The target is a DNA-3-methyladenine glycosylase 2 family protein from Promicromonospora, or possibly a single domain of it, and the starting design is a helical minibinder of 85 residues.

Target sequence: MSDAPAVTPTPTWGEVFPWFREVMAEDDAWYVGQVDSKTDIGIARLADAAVTRLKSLPVGRLFPAVRRVERLDELTWPKHRLLNALHRGGCFTGDDLSYMVIAEMLSWESVGPVIVKQILEVVALEEIRASTTR

Starting design: MLDELYEKFSRFVEVYEEMRDSPDFREKYEEFRRLKKEVIEAILEALEGSEDDPDALNRIFEILGELVRYAEENRQEKQRREREQ

Structure prediction before any mutation:
């Protein structure tokens, strides 16, 4: 039996996002298995849970690493529309975004659950990146 | 516990009302943003301290809902003033 070489094991979704395990345990134990995977489906489900189940909380409560991002344009946005929505909402830094209540973002003009979920997927990837670089 | 939250929220509302009525909206906007962050921190602290008190939790979420309404009203007012010059 041998351990992995000097590379530190990547944490599971449940280790990076403890709140996600609690939310899934309330509704369906099946999702706990998805929390422990590093698939795009896991990221999408985590972002969906934040929007649908935890929208009364600020982004930084669920994704604390975002506060350390100096400018949001440093993140990789799959669509310019996502960053533009953040800028219109007054979020230019990670600190701005970390204090934004998710429900507040849903109230922005032309911003619905799909746009907010996509924003949170980018933020979740940053949280995972931050947790794996220690 | 809720006393600190109520105090910070009351000050946040005062600054919002001063800013709404002020010709110098931009100077007050940064103070409004700072106070919003302070209220959010107080909400998170109050949630931790009230986890087994449903009435306190309901009051905390009511304040959070009010904060969201004020923040959206303020964003709309900022955009309106920027258009008017």
């Amino acid at each position: 039996m041998s351990d992995a070489p000097a590379v530190t094991p990547t944490p599971t979704w449940g280790e990076v996002f403890p709140w996600f395990r609690e939310v899934m345990a309330e509704d369906d134990a099946w999702y706990v298995g998805q929390v422990d995977s590093k698939t795009d489906i896991g990221i999408a489900r985590l972002a969906d849970a934040a929007v649908t189940r935890l929208k009364s909380l600020p982004v930084g409560r669920l994704f604390p690493a975002v506060r350390r991002v100096e400018r949001l344009d440093e993140l990789t946005w799959p669509k310019h529309r996502l960053l533009n929505a953040l800028h219109r909402g007054g979020c230019f830094t990670g600190d701005d975004l970390s204090y934004m209540v998710i429900a507040e973002m849903l109230s922005w003009e032309s911003v619905g659950p799909v746009i907010v979920k996509q924003i949170l997927e980018v933020v979740a990837l940053e949280e995972i990146r931050a947790s794996t670089t220690r | 516990m809720l006393d600190e939250l109520y105090e910070k929220f009351s000050r946040f509302v005062e600054v919002y009302e001063e800013m709404r009525d002020s010709p110098d909206f931009r100077e007050k906007y940064e103070e409004f943003r700072r106070l919003k962050k302070e209220v959010i921190e107080a909400i998170l602290e109050a949630l931790e301290g009230s986890e087994d008190d449903p009435d306190a939790l309901n009051r905390i979420f009511e304040i959070l809902g009010e904060l969201v309404r004020y923040a959206e009203e303020n964003r709309q007012e900022k955009q309106r003033r920027e258009r008017e010059q």

The binder meets the target with its second and third helices. On helix 2, R33, K36 and K37 form salt bridges with the target's D96, E104 and D95 respectively, while K37, I40, E41 and L44 gather around the target's Y99 and P58. On helix 3, F61, L64, V68, E72 and R75 run along the target's S56, V101, E104, S107 and W108.

All structures and binding effects here are model predictions, and experiments might show something different. Each variant carries one or more swaps in the binder and is compared with the running best, which at first is the starting design.

The binder's A71, on helix 3, only grazes the target's E104. Is binding predicted to be tighter or looser after A71Y? Much looser. The model can no longer place the binder with confidence, so there are no new contacts to read. A plausible inference is that the space beside E104 suits a methyl group and cannot take an aromatic ring.

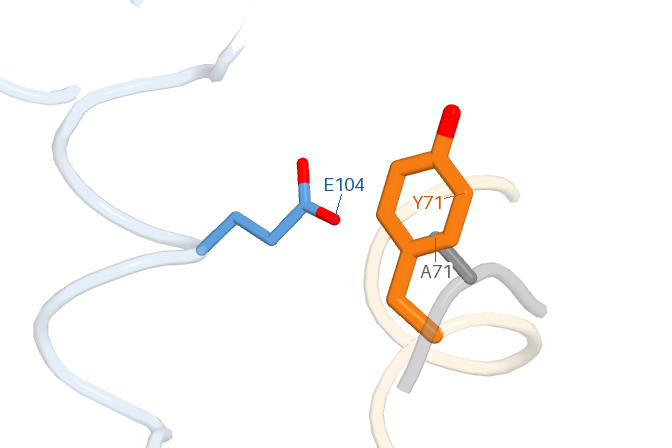
A71Y is laid onto the earlier design's pose near the target's E104, with the old side chain in gray, the new one in orange and target residues in blue. The close-ups each come from a single predicted structure, whose polar contacts are dashed; the description keeps to bonds found in a majority of the models.

L64, also on helix 3, rests against the target's S56 and V101. How might L64K affect the binder's recognition of the target? Predicted recognition suffers badly, and no reliable complex emerges. Lysine is long and charged, and neither serine nor valine offers an opposite charge to repay the cost of hiding it from water.

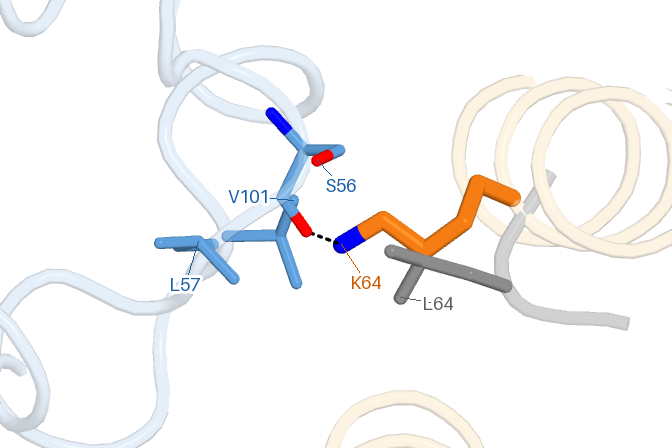
L64K is shown with the target's S56, L57 and V101.

On helix 2, K37 pairs with the target's D95 and lies along its Y99. What is the expected affinity change for the K37L variant? A large decrease, with the binding pose left uncertain. Lysine probably does double duty here, its carbon chain covering the ring while its charged tip reaches the aspartate. Leucine can supply only the greasy part.

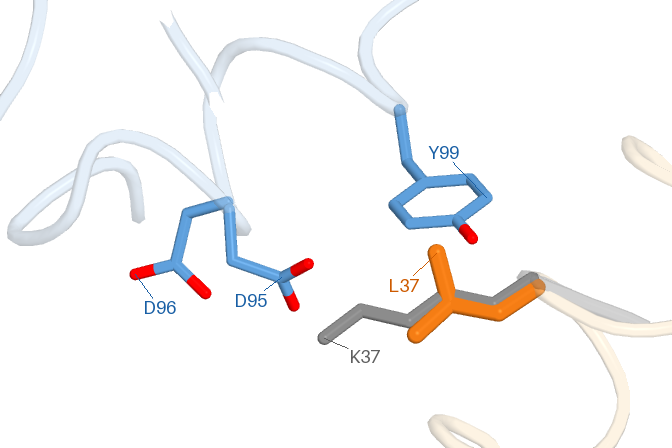
K37L is laid onto the earlier design's pose beside the target's D95, D96 and Y99.

E72, on helix 3, makes a hydrogen bond to the target's S107. How does the E72K variant stack up against the running best on binding? Ahead of it, by the prediction. K72 leans on S107 without the hydrogen bond, and the binder's A71 settles against the target's E104. With that glutamate nearby, a positive side chain may be more welcome than a negative one, although no new salt bridge appears. E72K is carried forward.

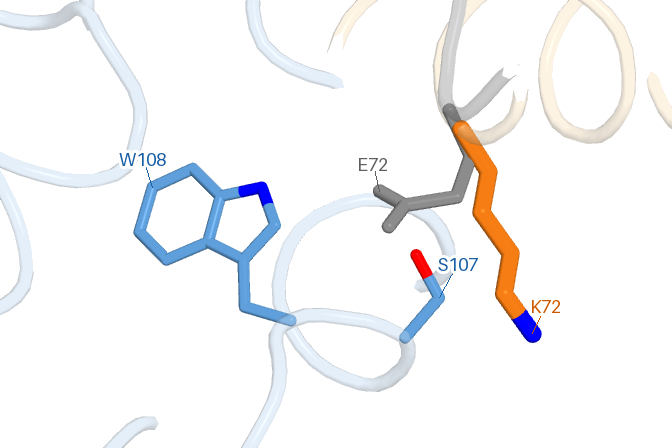
E72K is shown with the target's S107 and W108.

One turn back along the helix, V68 sits against the target's V101 and E104. Is complex formation favoured or disfavoured by V68P? Disfavoured, in the model. P68 keeps those neighbours and adds the target's A103, so lost contact is not the explanation. Proline lacks the backbone NH that a helix relies on, and the likely cost is strain in helix 3.

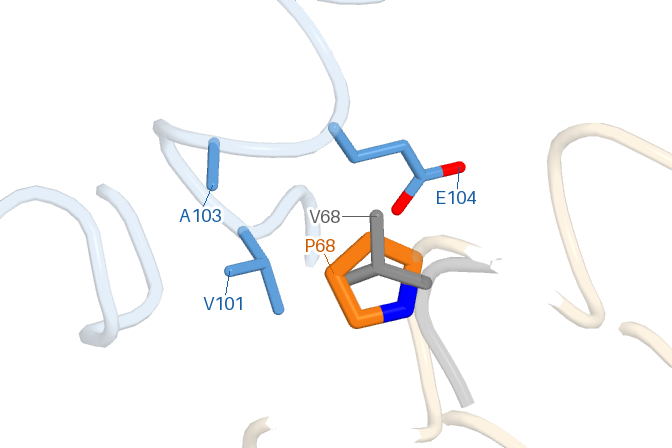
V68P is shown with the target's V101, A103 and E104.

The binder's L67 just brushes the target's V101, and A71 now rests on the target's E104. Suppose someone claims that L67R+A71P binds better than the running best: would you agree? The prediction disagrees, finding much weaker binding and no dependable pose. A proline within the helix and a charge near a valine are both plausible causes, and this variant cannot separate them.

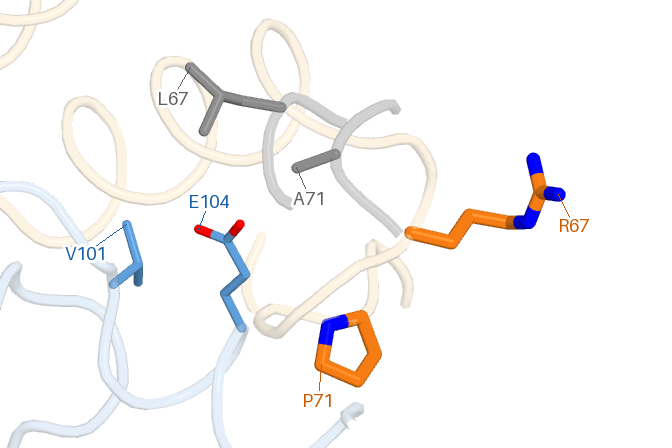
L67R+A71P is laid onto the earlier design's pose near the target's V101 and E104.

E41, on helix 2, both lies against the target's Y99 and hydrogen-bonds to it. Should we expect tighter or looser binding after E41R? Looser. R41 keeps both interactions with Y99 but brings its positive charge close to the target's R67. Elsewhere, the binder's F61 picks up the target's L57, while the binder's R33 loses its salt bridge to D96. Repulsion between the arginines is a reasonable suspect, and it suggests why an acid suits position 41.

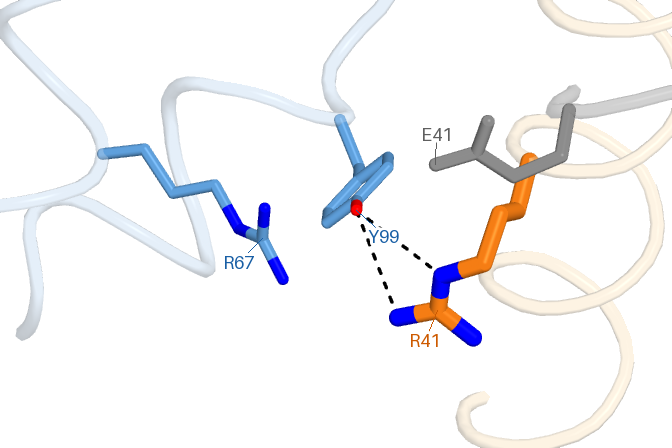
E41R is shown with the target's R67 and Y99.

E48, on helix 2, has no lasting contact with the target, and L67, on helix 3, only skims the target's V101. What would E48Y+L67W do to recognition? It is predicted to suffer greatly, and the model finds no convincing way to dock the variant. Large rings at the margin of an interface can get in the way, though either swap could be responsible.

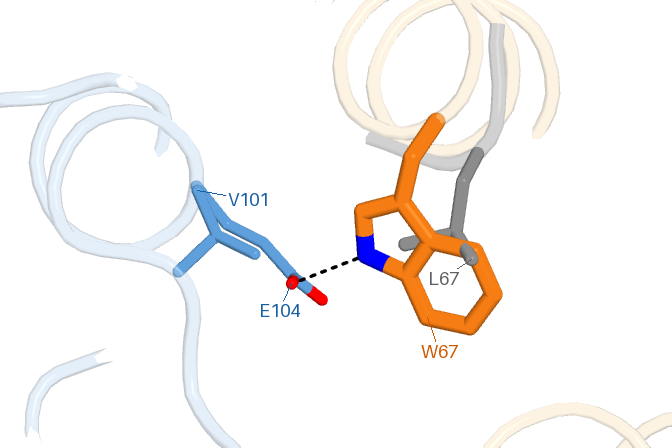
L67W is shown with the target's V101 and E104.

In the running best, the binder's L64 lies against the target's S56. What affinity change is expected for L64F? A steep decrease, again without a trustworthy pose. Phenylalanine is hydrophobic like leucine, so charge cannot be the trouble this time. Taken with the lysine result, this suggests that position 64 has little room for a longer or bulkier side chain.

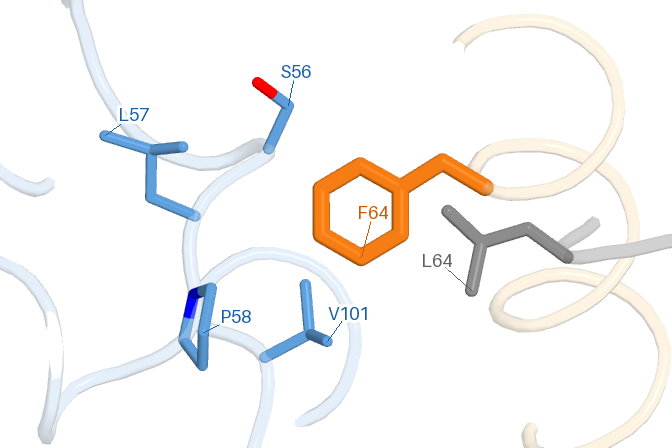
L64F is shown with the target's S56, L57, P58 and V101.

R33, on helix 2, forms a salt bridge with the target's D96, and F61, on helix 3, covers the target's S56. Where does R33K+F61Q stand against the running best on binding? Roughly level, as computed. K33 makes no persistent contact, and Q61 only grazes S56. Neither the salt bridge nor the aromatic ring seems essential, unless the swaps offset each other. Neither is adopted from this variant.

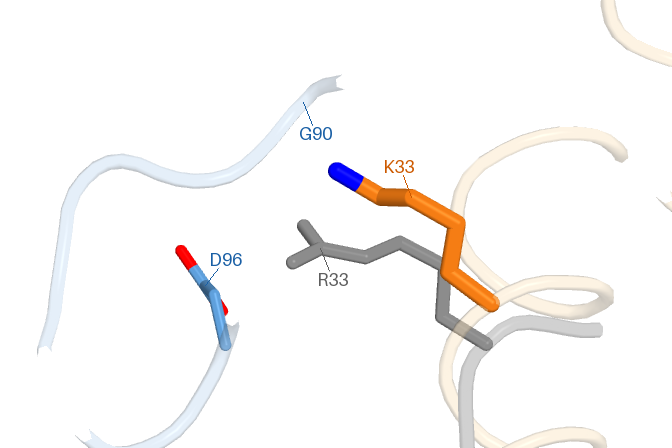
R33K is shown with the target's G90 and D96.

Consider again the binder's L64, next to the target's S56. Does L64T favour or disfavour complex formation? The model favours it. T64 stays against S56 and also reaches the target's V101. Threonine is compact, with a methyl group that suits valine and a hydroxyl that is comfortable near serine. Since lysine and phenylalanine both fare poorly here, small size looks like the best explanation. L64T joins E72K in the running best.

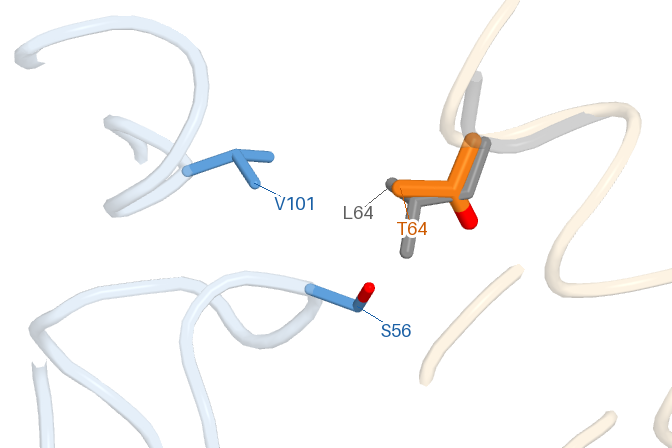
L64T is shown with the target's S56 and V101.

L44, on helix 2, nestles against the target's P58 and R61. Would you agree that the L44Y variant is a better binder than the running best? It is predicted to bind far worse. Y44 keeps those neighbours, adds the target's G60 and hydrogen-bonds to the backbone of the target's S98, so the contacts alone do not explain the drop. Perhaps the ring fits only at a cost in strain or in burying its hydroxyl.

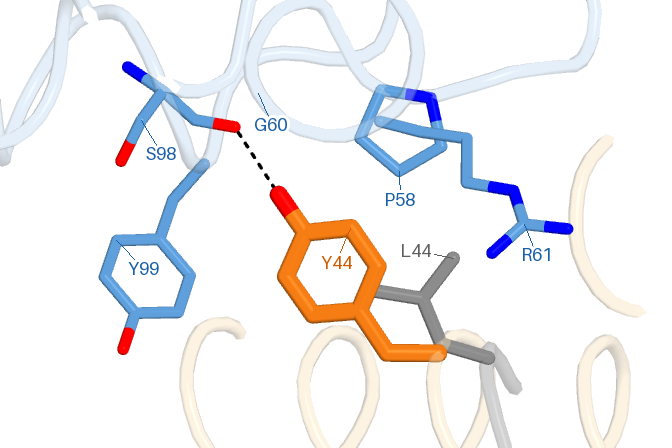
L44Y is shown with the target's P58, G60, R61, S98 and Y99.

K36, on helix 2, forms a salt bridge with the target's E104. Tighter or looser binding after K36R? Looser, the model says. R36 keeps the bridge and hydrogen-bonds to the backbone of the target's Y99, but the binder's K72 loses contact with the target's S107. The broader head of arginine may shift how the binder sits, which would mean that positive charge alone is not enough at this position.

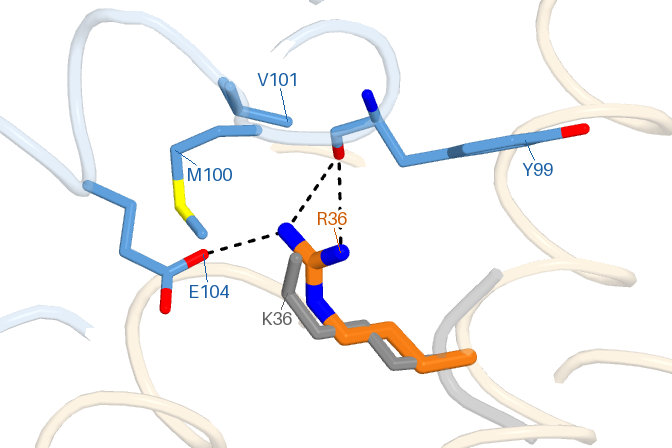
K36R is shown with the target's Y99, M100, V101 and E104.

The binder's E41 still rests on the target's Y99 and hydrogen-bonds to it. How would E41Y affect recognition? Predicted recognition falls sharply. Y41 touches Y99, but the hydrogen bond is gone. That loss cannot be the whole story at this position, since arginine keeps the bond and also falls behind. What both replacements lack is a negative charge near the target's R67, so glutamate may well be valued for its charge and its hydrogen bond together.

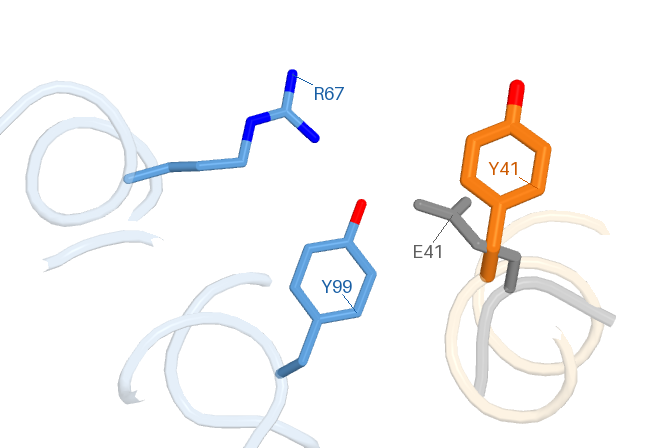
E41Y is shown with the target's R67 and Y99.

K36 pairs with the target's E104, while Q79, far along helix 3, has only a glancing contact with the target's E109. What is the expected affinity change for K36M+Q79L? A large decrease. M36 hardly meets E104, and L79 remains marginal at E109. The binder's R33 now bridges to E104, its R75 bridges to E109 and its I40 meets the target's V101, yet these gains do not make up the difference. Losing the lysine's salt bridge is the likelier cause, but Q79L may contribute.

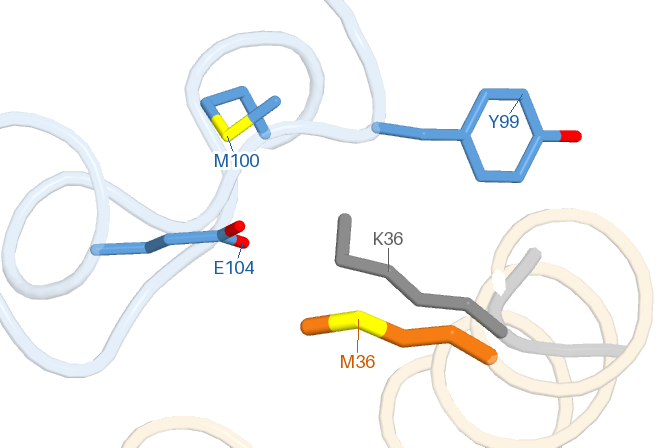
K36M is shown with the target's Y99, M100 and E104.

The binder's F61 lies over the target's S56. How does the F61L variant compare with the running best on binding? The prediction puts them about level. L61 makes only faint contact with S56, which suggests that the ring adds little, as might be expected against a small polar residue. The running best keeps its phenylalanine.

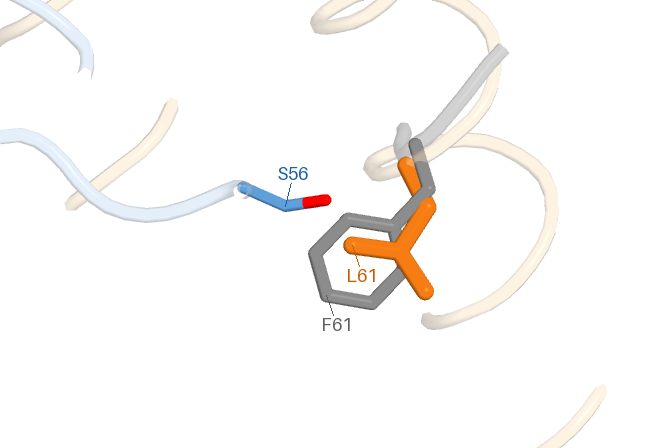
F61L is shown with the target's S56.

On helix 2, K37 now bridges to the target's D95 and D96 while lying along Y99, and I40 fits against the target's P58 and Y99. Is complex formation favoured or disfavoured by K37Y+I40F? Strongly disfavoured in the model, which cannot settle on a pose. Removing the charge at 37 is a sufficient suspect, given the K37L result. Added bulk around Y99 may also hurt, but I40F is not tested alone.

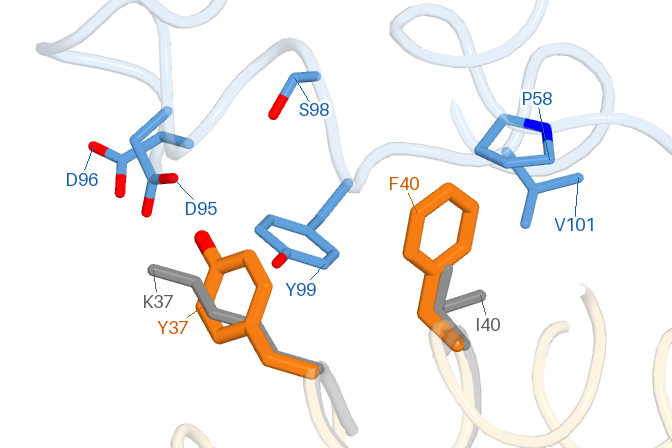
K37Y+I40F is laid onto the earlier design's pose with the target's P58, D95, D96, S98, Y99 and V101.

On helix 3, F61 contacts the target's S56, while R75 lies against the target's W108 and hydrogen-bonds to the backbone of its S107. If told that F61Q+R75L binds better than the running best, would you agree or disagree? The prediction agrees, and by a wide margin. Q61 hydrogen-bonds to S56, and L75 fits against the target's G89 and W108. The binder's Q79 gains a hydrogen bond to the backbone of the target's R88, while T64 slips away from V101.

Leucine offers a nonpolar surface that should suit a tryptophan, and it removes a positive charge from the neighbourhood of R88. The earlier variants at 61 make little difference, which points toward R75L, but Q61 now makes a bond it lacked before and neither swap is tested alone. Both are carried forward.

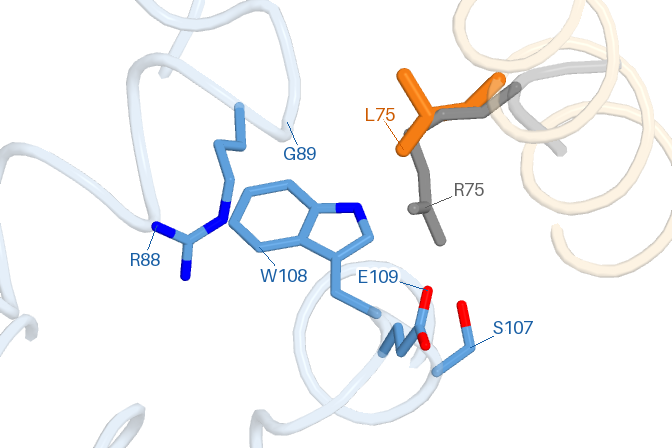
R75L is shown with the target's R88, G89, S107, W108 and E109.

The binder's R33 now hydrogen-bonds to the backbone of the target's G90 as well as pairing with D96. Is binding predicted to be tighter or looser after R33K alone? Neither, really. K33 holds no stable contact, yet little changes, in keeping with the earlier variant that included this swap. These interactions may be exposed enough that water replaces them cheaply. R33 stays.

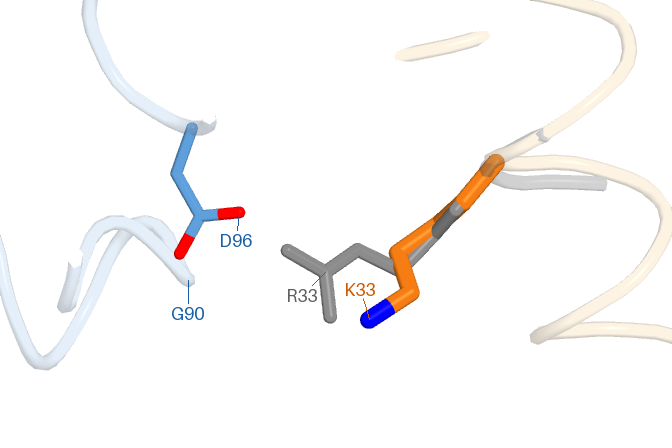
R33K is shown with the target's G90 and D96.

The best design overall is therefore the start plus F61Q+L64T+E72K+R75L. It is predicted to bind far better than the starting design, with a confidently modelled interface.

Final design: MLDELYEKFSRFVEVYEEMRDSPDFREKYEEFRRLKKEVIEAILEALEGSEDDPDALNRIQEITGELVRYAKENLQEKQRREREQ

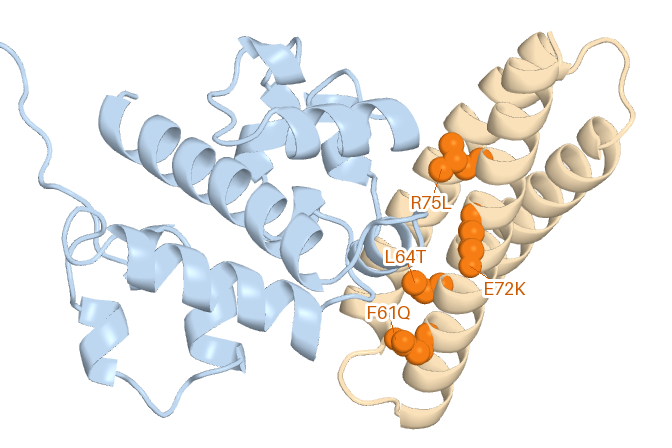
The whole final complex is shown with the target in pale blue, the binder in pale orange and the side chains that differ from the start as orange spheres.

For this target, the predictions favour keeping the core of the binder's helix 2 as it starts. That means lysines at 36 and 37 facing the target's E104 and D95, glutamate at 41 bonding to the target's Y99 near its R67, and moderately sized aliphatic residues at 40 and 44 around the target's P58. Position 33 accepts lysine as readily as arginine.

On the binder's helix 3, they favour compact side chains along the target's S56, V101 and E104, namely threonine at 64, valine at 68 and alanine at 71. They prefer lysine to glutamate at 72, and they favour leucine at 75 against the target's W108 in combination with glutamine at the otherwise tolerant position 61.

The predictions argue against proline within helix 3, a positive charge at 41, uncharged replacements for the helix 2 lysines at 36 and 37, and new aromatic rings at 41, 44, 64 or 71. Extra contacts often accompany weaker predicted binding here, so matching each site's size and charge appears to matter more than touching more of the target.